# Fitting an antibody to a stress-response A/B barrel protein

The surface covered by this antibody Fv is mostly helical, with a few strand residues alongside, and it mixes acidic, basic and nonpolar side chains. It belongs to a stress-response A/B barrel domain-containing protein from Actinomycetota.

Target sequence: MIRNVVLAKLKTGYDVAEVEQIQQGLRNLDCPGTRRYTVGSDAGLREGNWDFVIVADFEDTAAYQGYDEDTEHNRLRSRLAPFIDQVARAQFELPDS

Starting antibody: VH: EVQLVQSGAEVKKPGSSVKVSCKASGYDFTKHQIHWVRQAPGQGLEWIGEIIPKYGNTKYNQKFKDRATLTVDKSTSTAYMELSSLRSEDTAVYYCARLLEGWFYRVLDVWGQGTLVTVSS VL: DIQMTQSPSSVSASVGDRVTITCKASQSIDIFLAWYQQKPGKSPKLLIYKGSSLESGVPSRFSDSGSGTDFTLTISSLQPEDFATYFCQQHFGSPFTFGGGTKVEIK

The two are predicted to dock like this:
């Protein structure tokens, strides 16, 4: 199982309502082999945190690849682009449970 | 220096197969996908498929899915493309290329020198 | 498959000319377009893509514009080393698809 983690820092003054709509679009993706998909805004527990997070689990590397190359996912990423200051991402293996 | 070095030109008969090699150097072979693209003489570029060297996952252009096979040998940092049931329209230069990817892009940043495959009777 | 239509197929130009090359996608590819330069007998070379100002070593006279379906590569003042064939590539969807190429030749 592959866990995908994305952190984004957004530009000052970004469109909050648009970002929330994009997050809902991400939750509504129907990519084969997705086992869990969570996206949300930072909870505000510490100063200096980045603004929004994706944590997603895929059954294998092929499922992750299909998600990463999905055209609706790419369209949602493109809609985020005007608001993005920085993105960090990593994927790592989890034991199947 | 990042390099992709391909095997030499080949002349093949229709119905036969060809296997082109692509040896990578100067980077961690397991960290980047290898893509294969061909170019018929005087024409544009056509994507054949991709392989993830670490896991061996492949994806093919539907046009080639029944005839193309992409493999890797991680111990020699070498990618391979095999094309079977060759026809005269398969005459082209075959390139391997390394994927450079970020959140907003998937682009081919390093290309091999190309391998001319000529299919003739 | 997303079809990429590139125009013109060739252009004859002189050193110092402004050259504009267009690329149209059969459906929206948003910002997911890249440009490659290919000199005779050589492999393609990555030139410009969204998410980067310019690829390393690419002169500032090269610029791109567009989103959605219509894209443009501009060479603001053509130099002798710019005589080549240029290709666009969409990386929005699979398979990757390329424009047919634009050959920029000396007049």
């Amino acid at each position: 199982m592959i866990r995908n983690v994305v952190l984004a820092k957004l530009k000052t003054g970004y469109d909050v309502a648009e970002v929330e709509q994009i997050q809902q679009g991400l939750r509504n993706l129907d990519c084969p082999g997705t086992r869990r998909y969570t996206v949300g805004s930072d909870a505000g527990l510490r100063e200096g945190n980045w603004d929004f997070v994706i944590v997603a689990d895929f059954e294998d590397t092929a499922a992750y690849q299909g998600y990463d190359e999905d055209t609706e996912h790419n369209r949602l990423r493109s809609r985020l682009a005007p608001f993005i200051d920085q993105v960090a991402r990593a994927q790592f293996e989890l034991p199947d449970s | 220096e990042v390099q992709l070095v391909q095997s030499g030109a080949e002349v093949k008969k229709p119905g036969s197969s060809v296997k082109v090699s692509c040896k990578a150097s100067g980077y961690d072979f397991t960290k980047h996908q290898i893509h294969w693209v061909r170019q018929a003489p005087g024409q544009g570029l056509e994507w054949i498929g991709e392989i993830i060297p670490k896991y061996g996952n492949t994806k093919y252009n539907q046009k080639f899915k029944d005839r193309a096979t992409l493999t890797v040998d991680k111990s020699t940092s070498t990618a391979y493309m095999e094309l079977s049931s060759l026809r005269s329209e398969d005459t082209a230069v075959y390139y391997c290329a390394r994927l450079l990817e970020g959140w907003f892009y998937r682009v081919l940043d390093v290309w091999g020198q190309g391998t001319l495959v000529t299919v003739s009777s | 498959d997303i079809q990429m239509t590139q125009s013109p197929s060739s252009v004859s130009a002189s050193v110092g000319d402004r050259v504009t090359i267009t690329c149209k996608a059969s459906q929206s590819i948003d910002i997911f377009l890249a440009w490659y330069q290919q000199k005779p007998g050589k492999s393609p070379k990555l030139l410009i893509y969204k998410g980067s100002s310019l690829e390393s070593g690419v002169p500032s006279r090269f610029s791109d514009s567009g989103s959605g379906t219509d894209f443009t590569l501009t060479i603001s003042s053509l130099q002798p080393e710019d005589f080549a064939t240029y290709f666009c590539q969409q990386h929005f969807g699979s398979p990757f698809t390329f424009g047919g190429g634009t050959k920029v030749e000396i007049k």

All structures and changes in binding described here come from computation, not experiment. Antibody residues are marked VH or VL, unmarked residues belong to the target, and numbering is sequential along each chain. Each mutant is made from and compared with the template, the best design so far, and its mutations carry forward only if it becomes the new template.

## The VH loops and their surroundings

What happens when VH W103I in CDR-H3 is paired with VL S28Q in CDR-L1? The modelled interaction gets weaker. VH Trp103 lies against Val6, Arg77, Leu80, Val87 and Arg89, whereas isoleucine reaches only Arg77 and Val87. VL Gln28 also gives up a faint contact with Arg75. Losing the broad ring is the likelier cause, though the mutations are not tested separately.

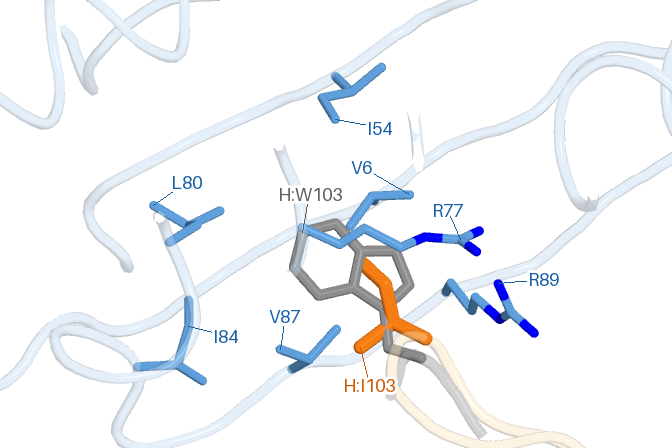
VH W103I near Val6, Arg77 and Val87, with the old side chain gray, the new one orange and target residues blue. Throughout, dashed lines are the polar contacts of just the one model drawn; the text follows the consensus of the predictions, so the two can differ.

How about VH I52L in CDR-H2 together with VH E101D in CDR-H3? The pair is predicted to stabilize the complex, and this mutant becomes the template. VH Asp101 remains near the like-charged Asp68 but gains a salt bridge to Arg89. VH Leu52 eases away from Gln65, whose hydrogen bond passes from VH Glu50 to VH Asn57. The new bridge may help, but neither mutation can take sole credit.

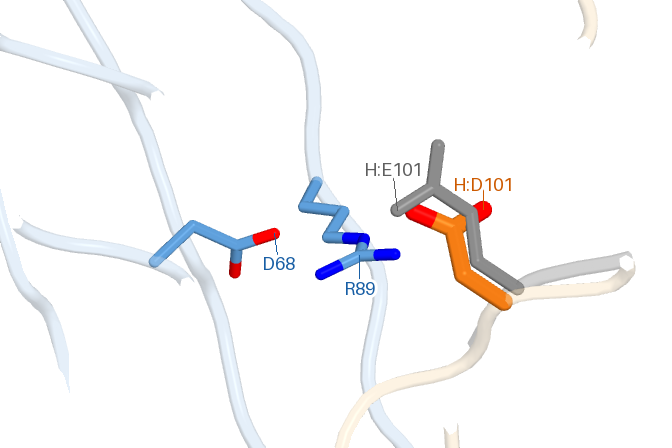
VH E101D with Asp68 and Arg89.

What does VH Q33S do in CDR-H1? It is predicted to weaken binding greatly. VH Gln33 only grazes Gln65 and Glu69, and serine makes no lasting contact. Meanwhile VH Tyr55 loses Glu93 and VH Asn57 loses its hydrogen bond to Gln65, suggesting that the glutamine helps position CDR-H2.

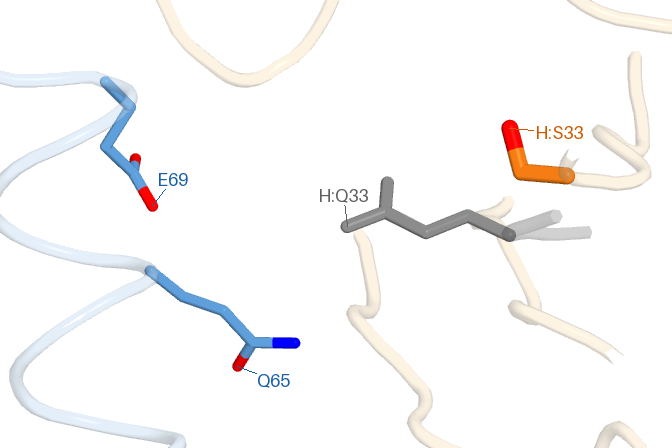
VH Q33S beside Gln65 and Glu69.

How does CDR-H2 respond to VH N57H? By the model, this mutant is far less likely to bind. The small amide of VH Asn57 hydrogen-bonds to both Thr61 and Gln65. A ring may not fit that geometry, but the mutant cannot be placed reliably enough to tell.

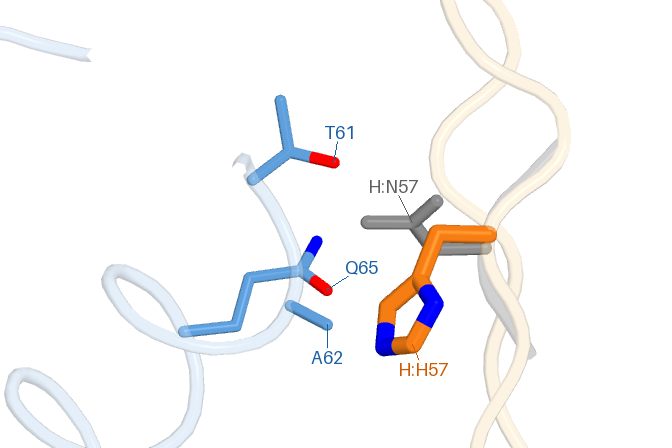
VH N57H with Thr61, Ala62 and Gln65.

What follows from VH R106H in CDR-H3? It is predicted to destabilize the complex. VH Arg106 rests against Glu69 and forms a salt bridge with it, while histidine offers a hydrogen bond to Asp68 instead. Shorter and mostly neutral, histidine probably complements this acidic patch less well.

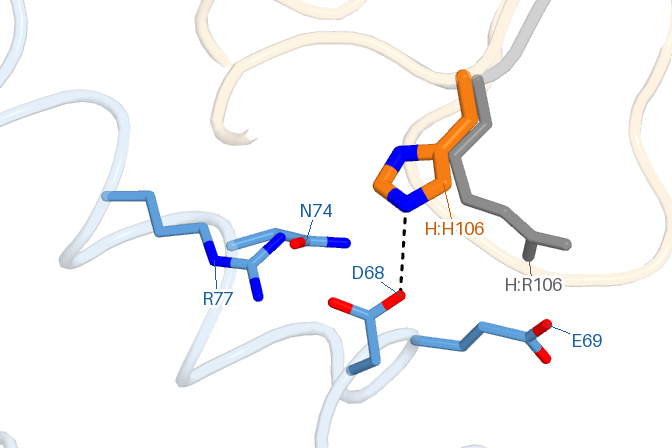
VH R106H among Asp68, Glu69, Asn74 and Arg77.

Does VH Y55R in CDR-H2 help or hurt? It weakens the modelled interaction. VH Tyr55 leans on Thr61 and Glu93 and hydrogen-bonds to the latter. Arginine trades this for a salt bridge to Glu93, and VH Asn57 loses both hydrogen bonds. The charge pair apparently does not repay those losses.

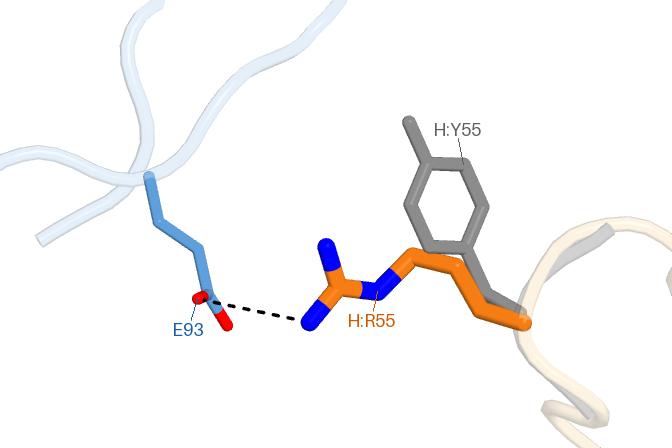
VH Y55R near Glu93, with the old binder laid onto the new pose.

## Helices and strands facing VH and VL

What about VL I31N in CDR-L1? Predicted binding is essentially unchanged, so the template stays. Both side chains merely brush Ser78, which may explain why polarity matters little here. A salt bridge appears between VL Asp30 and Arg75 without evident benefit.

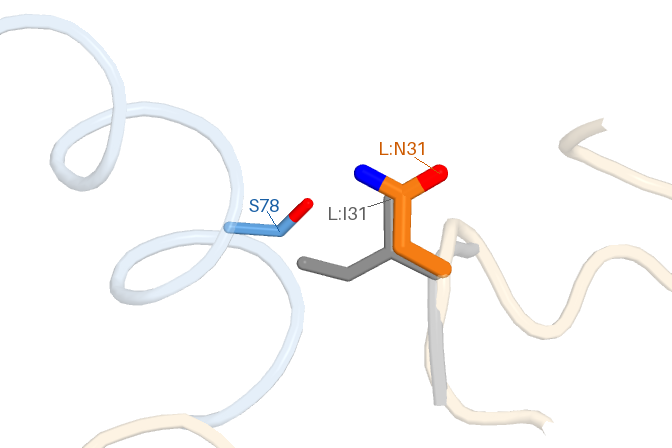
VL I31N next to Ser78.

How do VH E50N in CDR-H2 and VH W103E fare together? They are predicted to weaken binding. VH Asn50 removes a negative charge near Glu69, and VH Glu103 forms salt bridges with Arg77 and Arg89. However, the tryptophan's contacts with Val6 and Ile54 disappear, as does the bridge from VH Asp101 to Arg89. Covering nonpolar surface may matter more here than matching charges.

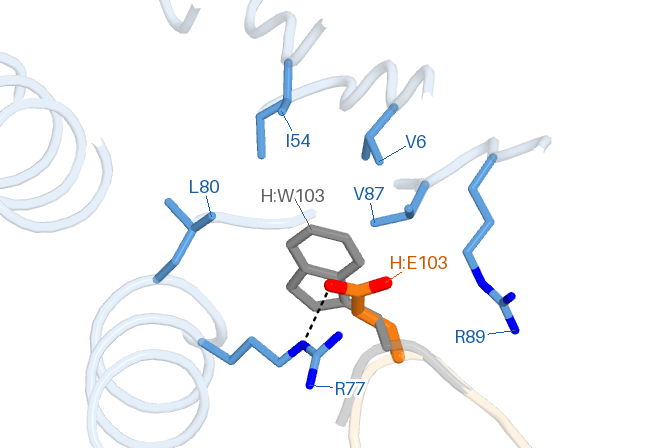
VH W103E with Val6, Ile54, Arg77 and Arg89.

What if CDR-H3 takes both VH D101T and VH W103R? The model makes binding much less likely and finds no trustworthy arrangement. The mutations remove the acid paired with Arg89 and the ring covering Val6, Ile54 and Val87. Repulsion from Arg77 and Arg89 is plausible but remains a guess.

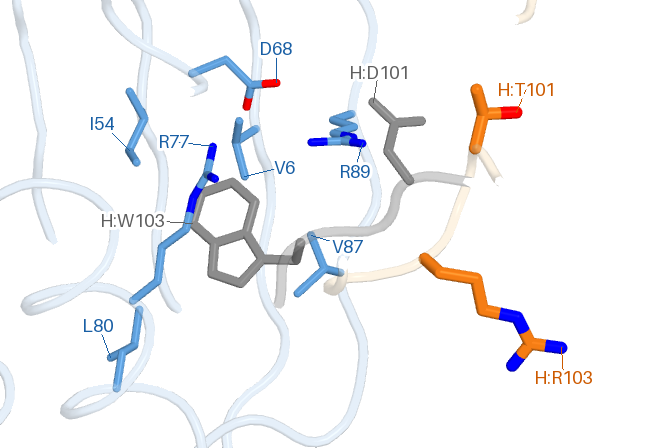
VH W103R and D101T laid onto the earlier design's pose, near Asp68, Arg77 and Arg89.

What is the effect of VH L52G? It is predicted to destabilize the complex severely. VH Leu52 hardly meets Gln65, yet with glycine, VH Tyr55 and VH Asn57 lose their hold on Thr61, and the hydrogen bond to Glu93 goes too. Leucine may brace the loop in a way that flexible glycine cannot.

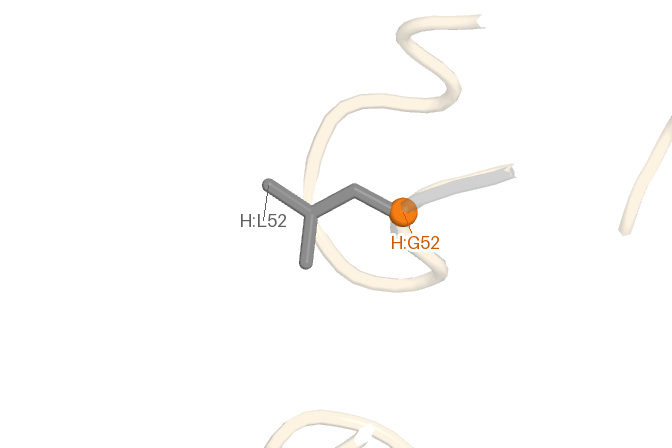
VH L52G, with the old binder laid onto the new pose and no target residue close enough to draw.

How does CDR-L1 take VL D30I with VL F32R? The modelled interaction becomes weaker. VL Ile30 adds contact with Arg75, and VL Arg32 hydrogen-bonds to Asn74 and Ser78. But the arginine also sits near the positive Arg77, and VL Phe92 loses its packing and backbone hydrogen bond with Asn74. These costs seem to outweigh the gains.

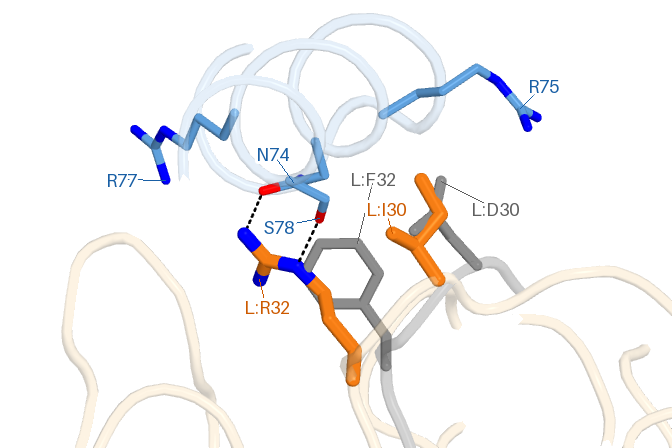
VL F32R and D30I with Asn74, Arg75, Arg77 and Ser78.

## CDR-H2, CDR-H3 and their neighbours

Where does VH L52Y lead? The mutant is far less likely to bind, by the model. Leucine's light contact with Gln65 gives way to an uncertain structure, so contacts offer no explanation. A bulky ring might crowd the loop.

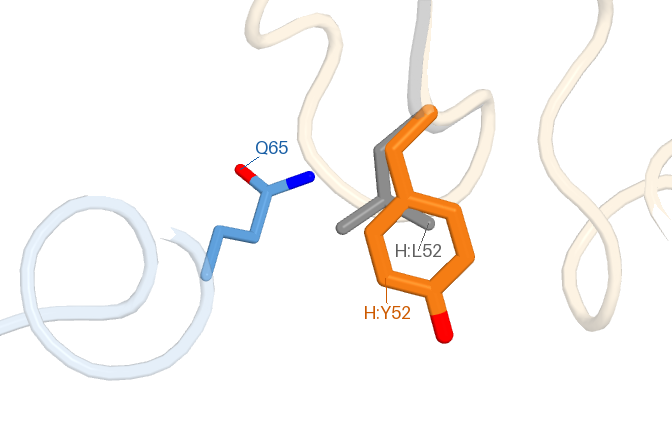
VH L52Y laid onto the earlier design's pose, beside Gln65.

What comes of combining VH E50H and VH Y55K? Together they are predicted to destabilize the complex. VH His50 relieves the like-charge pairing with Glu69, and VH Lys55 forms a salt bridge to Glu93. As with arginine, though, the tyrosine's packing and both hydrogen bonds of VH Asn57 vanish, hinting at a shared cause.

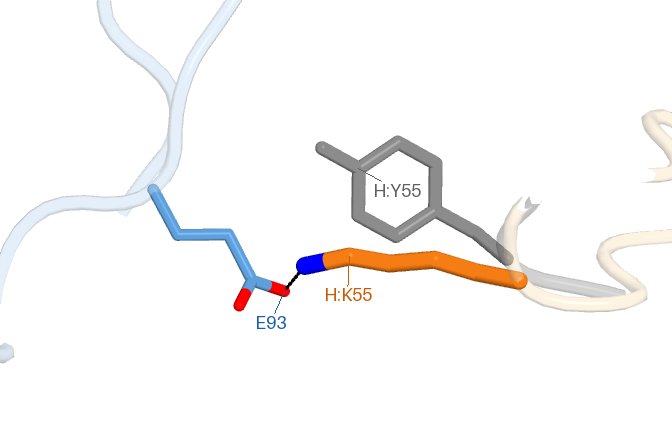
VH Y55K and Glu93, with the old binder laid onto the new pose.

What does VH W103Y bring? It is predicted to strengthen binding and joins the template. Tyrosine keeps the contacts with Val6, Arg77 and Val87 and the backbone hydrogen bond to Arg77, while exchanging Ile54 for Arg89. New backbone hydrogen bonds link VH Gly102 to Arg89 and VL Ser28 to Arg75, and VH Phe104 reaches Val87. A smaller aromatic ring may let the loop settle more closely.

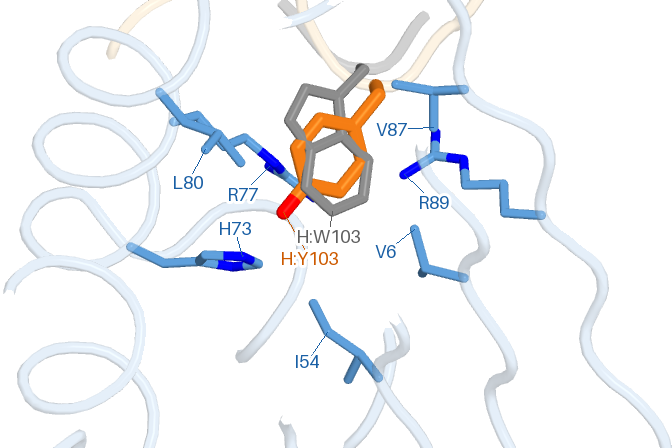
VH W103Y among Val6, Arg77, Val87 and Arg89.

How does this template respond to VH Q33L? The modelled interaction weakens. Leucine still skims Gln65 but not Glu69, and VL Ser28 loses its bond to Arg75. These small shifts explain little, although the serine and leucine results together suggest that glutamine's length and polarity both count.

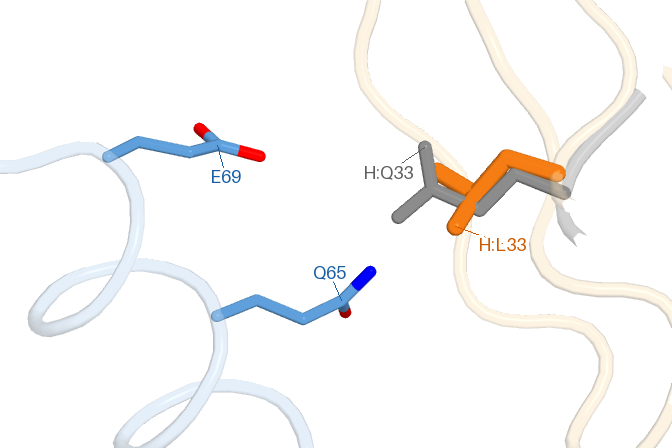
VH Q33L with Gln65 and Glu69.

What does VH Y55R do now that VH Tyr103 is present? It is predicted to weaken binding sharply. A salt bridge to Glu93 again replaces the ring's contacts, and VH Asn57 again lets go of Thr61 and Gln65. The tyrosine appears to support its neighbour's hydrogen bonds.

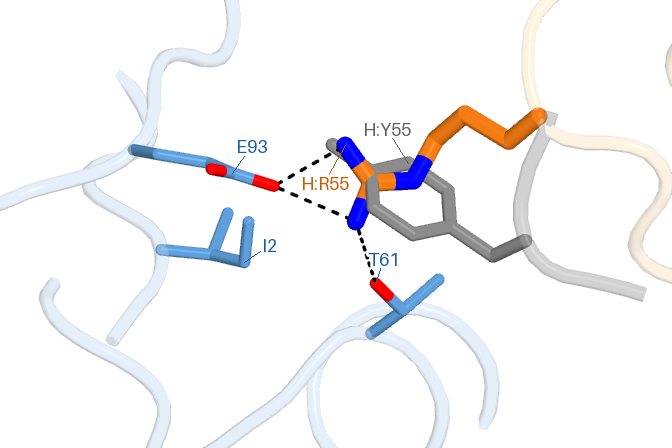
VH Y55R with Ile2, Thr61 and Glu93.

And VH L52F? The modelled interaction gets much weaker. Phenylalanine loses leucine's slight touch on Gln65, VH Asn57 releases Thr61, and VL Ser28 and VL Ile31 lose contacts with Arg75 and Ser78. Taken with glycine and tyrosine, this points to a preference for a medium-sized aliphatic side chain.

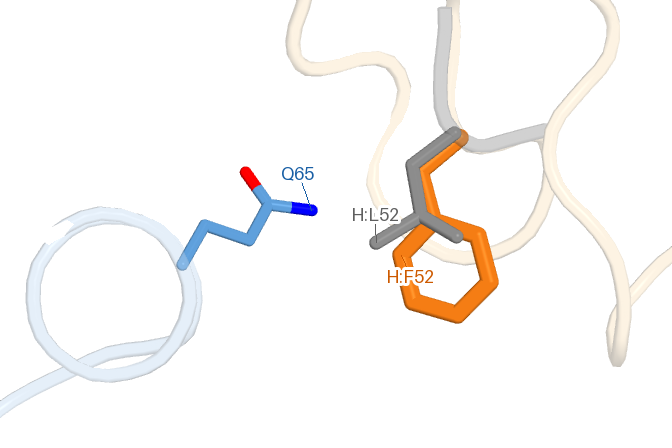
VH L52F beside Gln65.

## CDR-L1 against the helix

What changes with VL D30E? The mutant is more likely to bind, by the model, and becomes the template. VL Glu30 keeps the packing and hydrogen bond with Ser78 and lies against Arg75, although the aspartate's salt bridge and the VL Ser28 bond to that arginine are lost. The longer side chain may fit better, but the contacts do not clearly explain the gain.

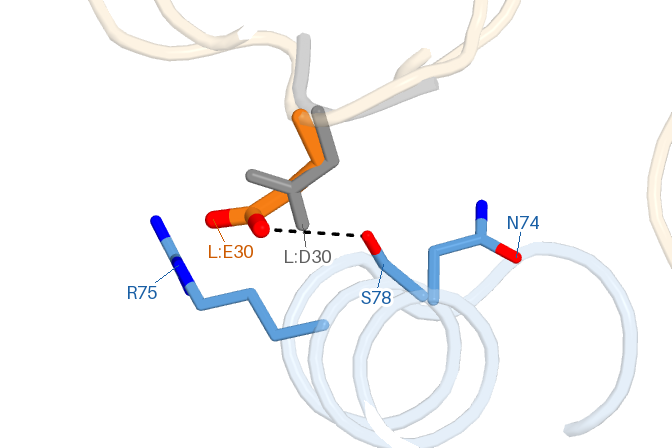
VL D30E with Asn74, Arg75 and Ser78.

## The whole interface

The best design carries VH I52L, E101D and W103Y with VL D30E. It is predicted to bind far better than the starting antibody, and its interface is modelled with confidence.

Final antibody: VH: EVQLVQSGAEVKKPGSSVKVSCKASGYDFTKHQIHWVRQAPGQGLEWIGEILPKYGNTKYNQKFKDRATLTVDKSTSTAYMELSSLRSEDTAVYYCARLLDGYFYRVLDVWGQGTLVTVSS VL: DIQMTQSPSSVSASVGDRVTITCKASQSIEIFLAWYQQKPGKSPKLLIYKGSSLESGVPSRFSDSGSGTDFTLTISSLQPEDFATYFCQQHFGSPFTFGGGTKVEIK

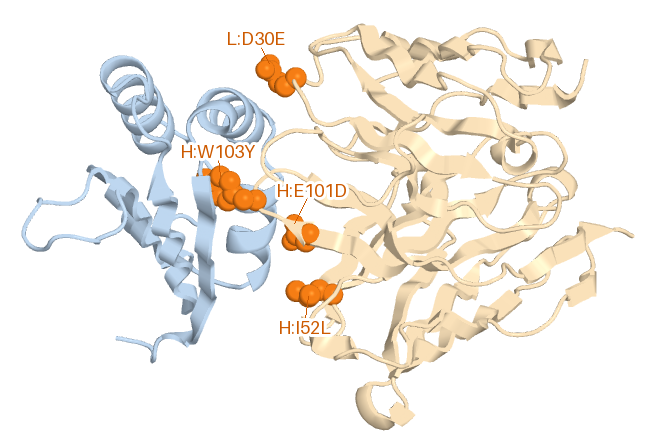
The final complex, with the target pale blue, the binder pale orange and side chains that differ from the start as orange spheres.

In CDR-H3, the predictions favor an aromatic ring at VH 103, preferably tyrosine, against Val6, Arg77, Val87 and Arg89, with VH Phe104 covering Ala81 and Ile84. Charges suit the flanks, where VH Asp101 pairs with Arg89 and VH Arg106 with Glu69. Around Thr61, Gln65 and Glu93, the model prefers VH Tyr55 and VH Asn57, apparently supported by VH Gln33 and a medium aliphatic residue at VH 52. On the VL side, it favors VL Glu30 by Arg75 and Ser78, with VL Phe32 and VL Phe92 retained over Asn74.

The predictions argue against replacing interface rings with charged side chains, even when a salt bridge results, and against glycine or aromatic rings at VH 52. Residues with little target contact deserve care as well, since they may hold their neighbours in place.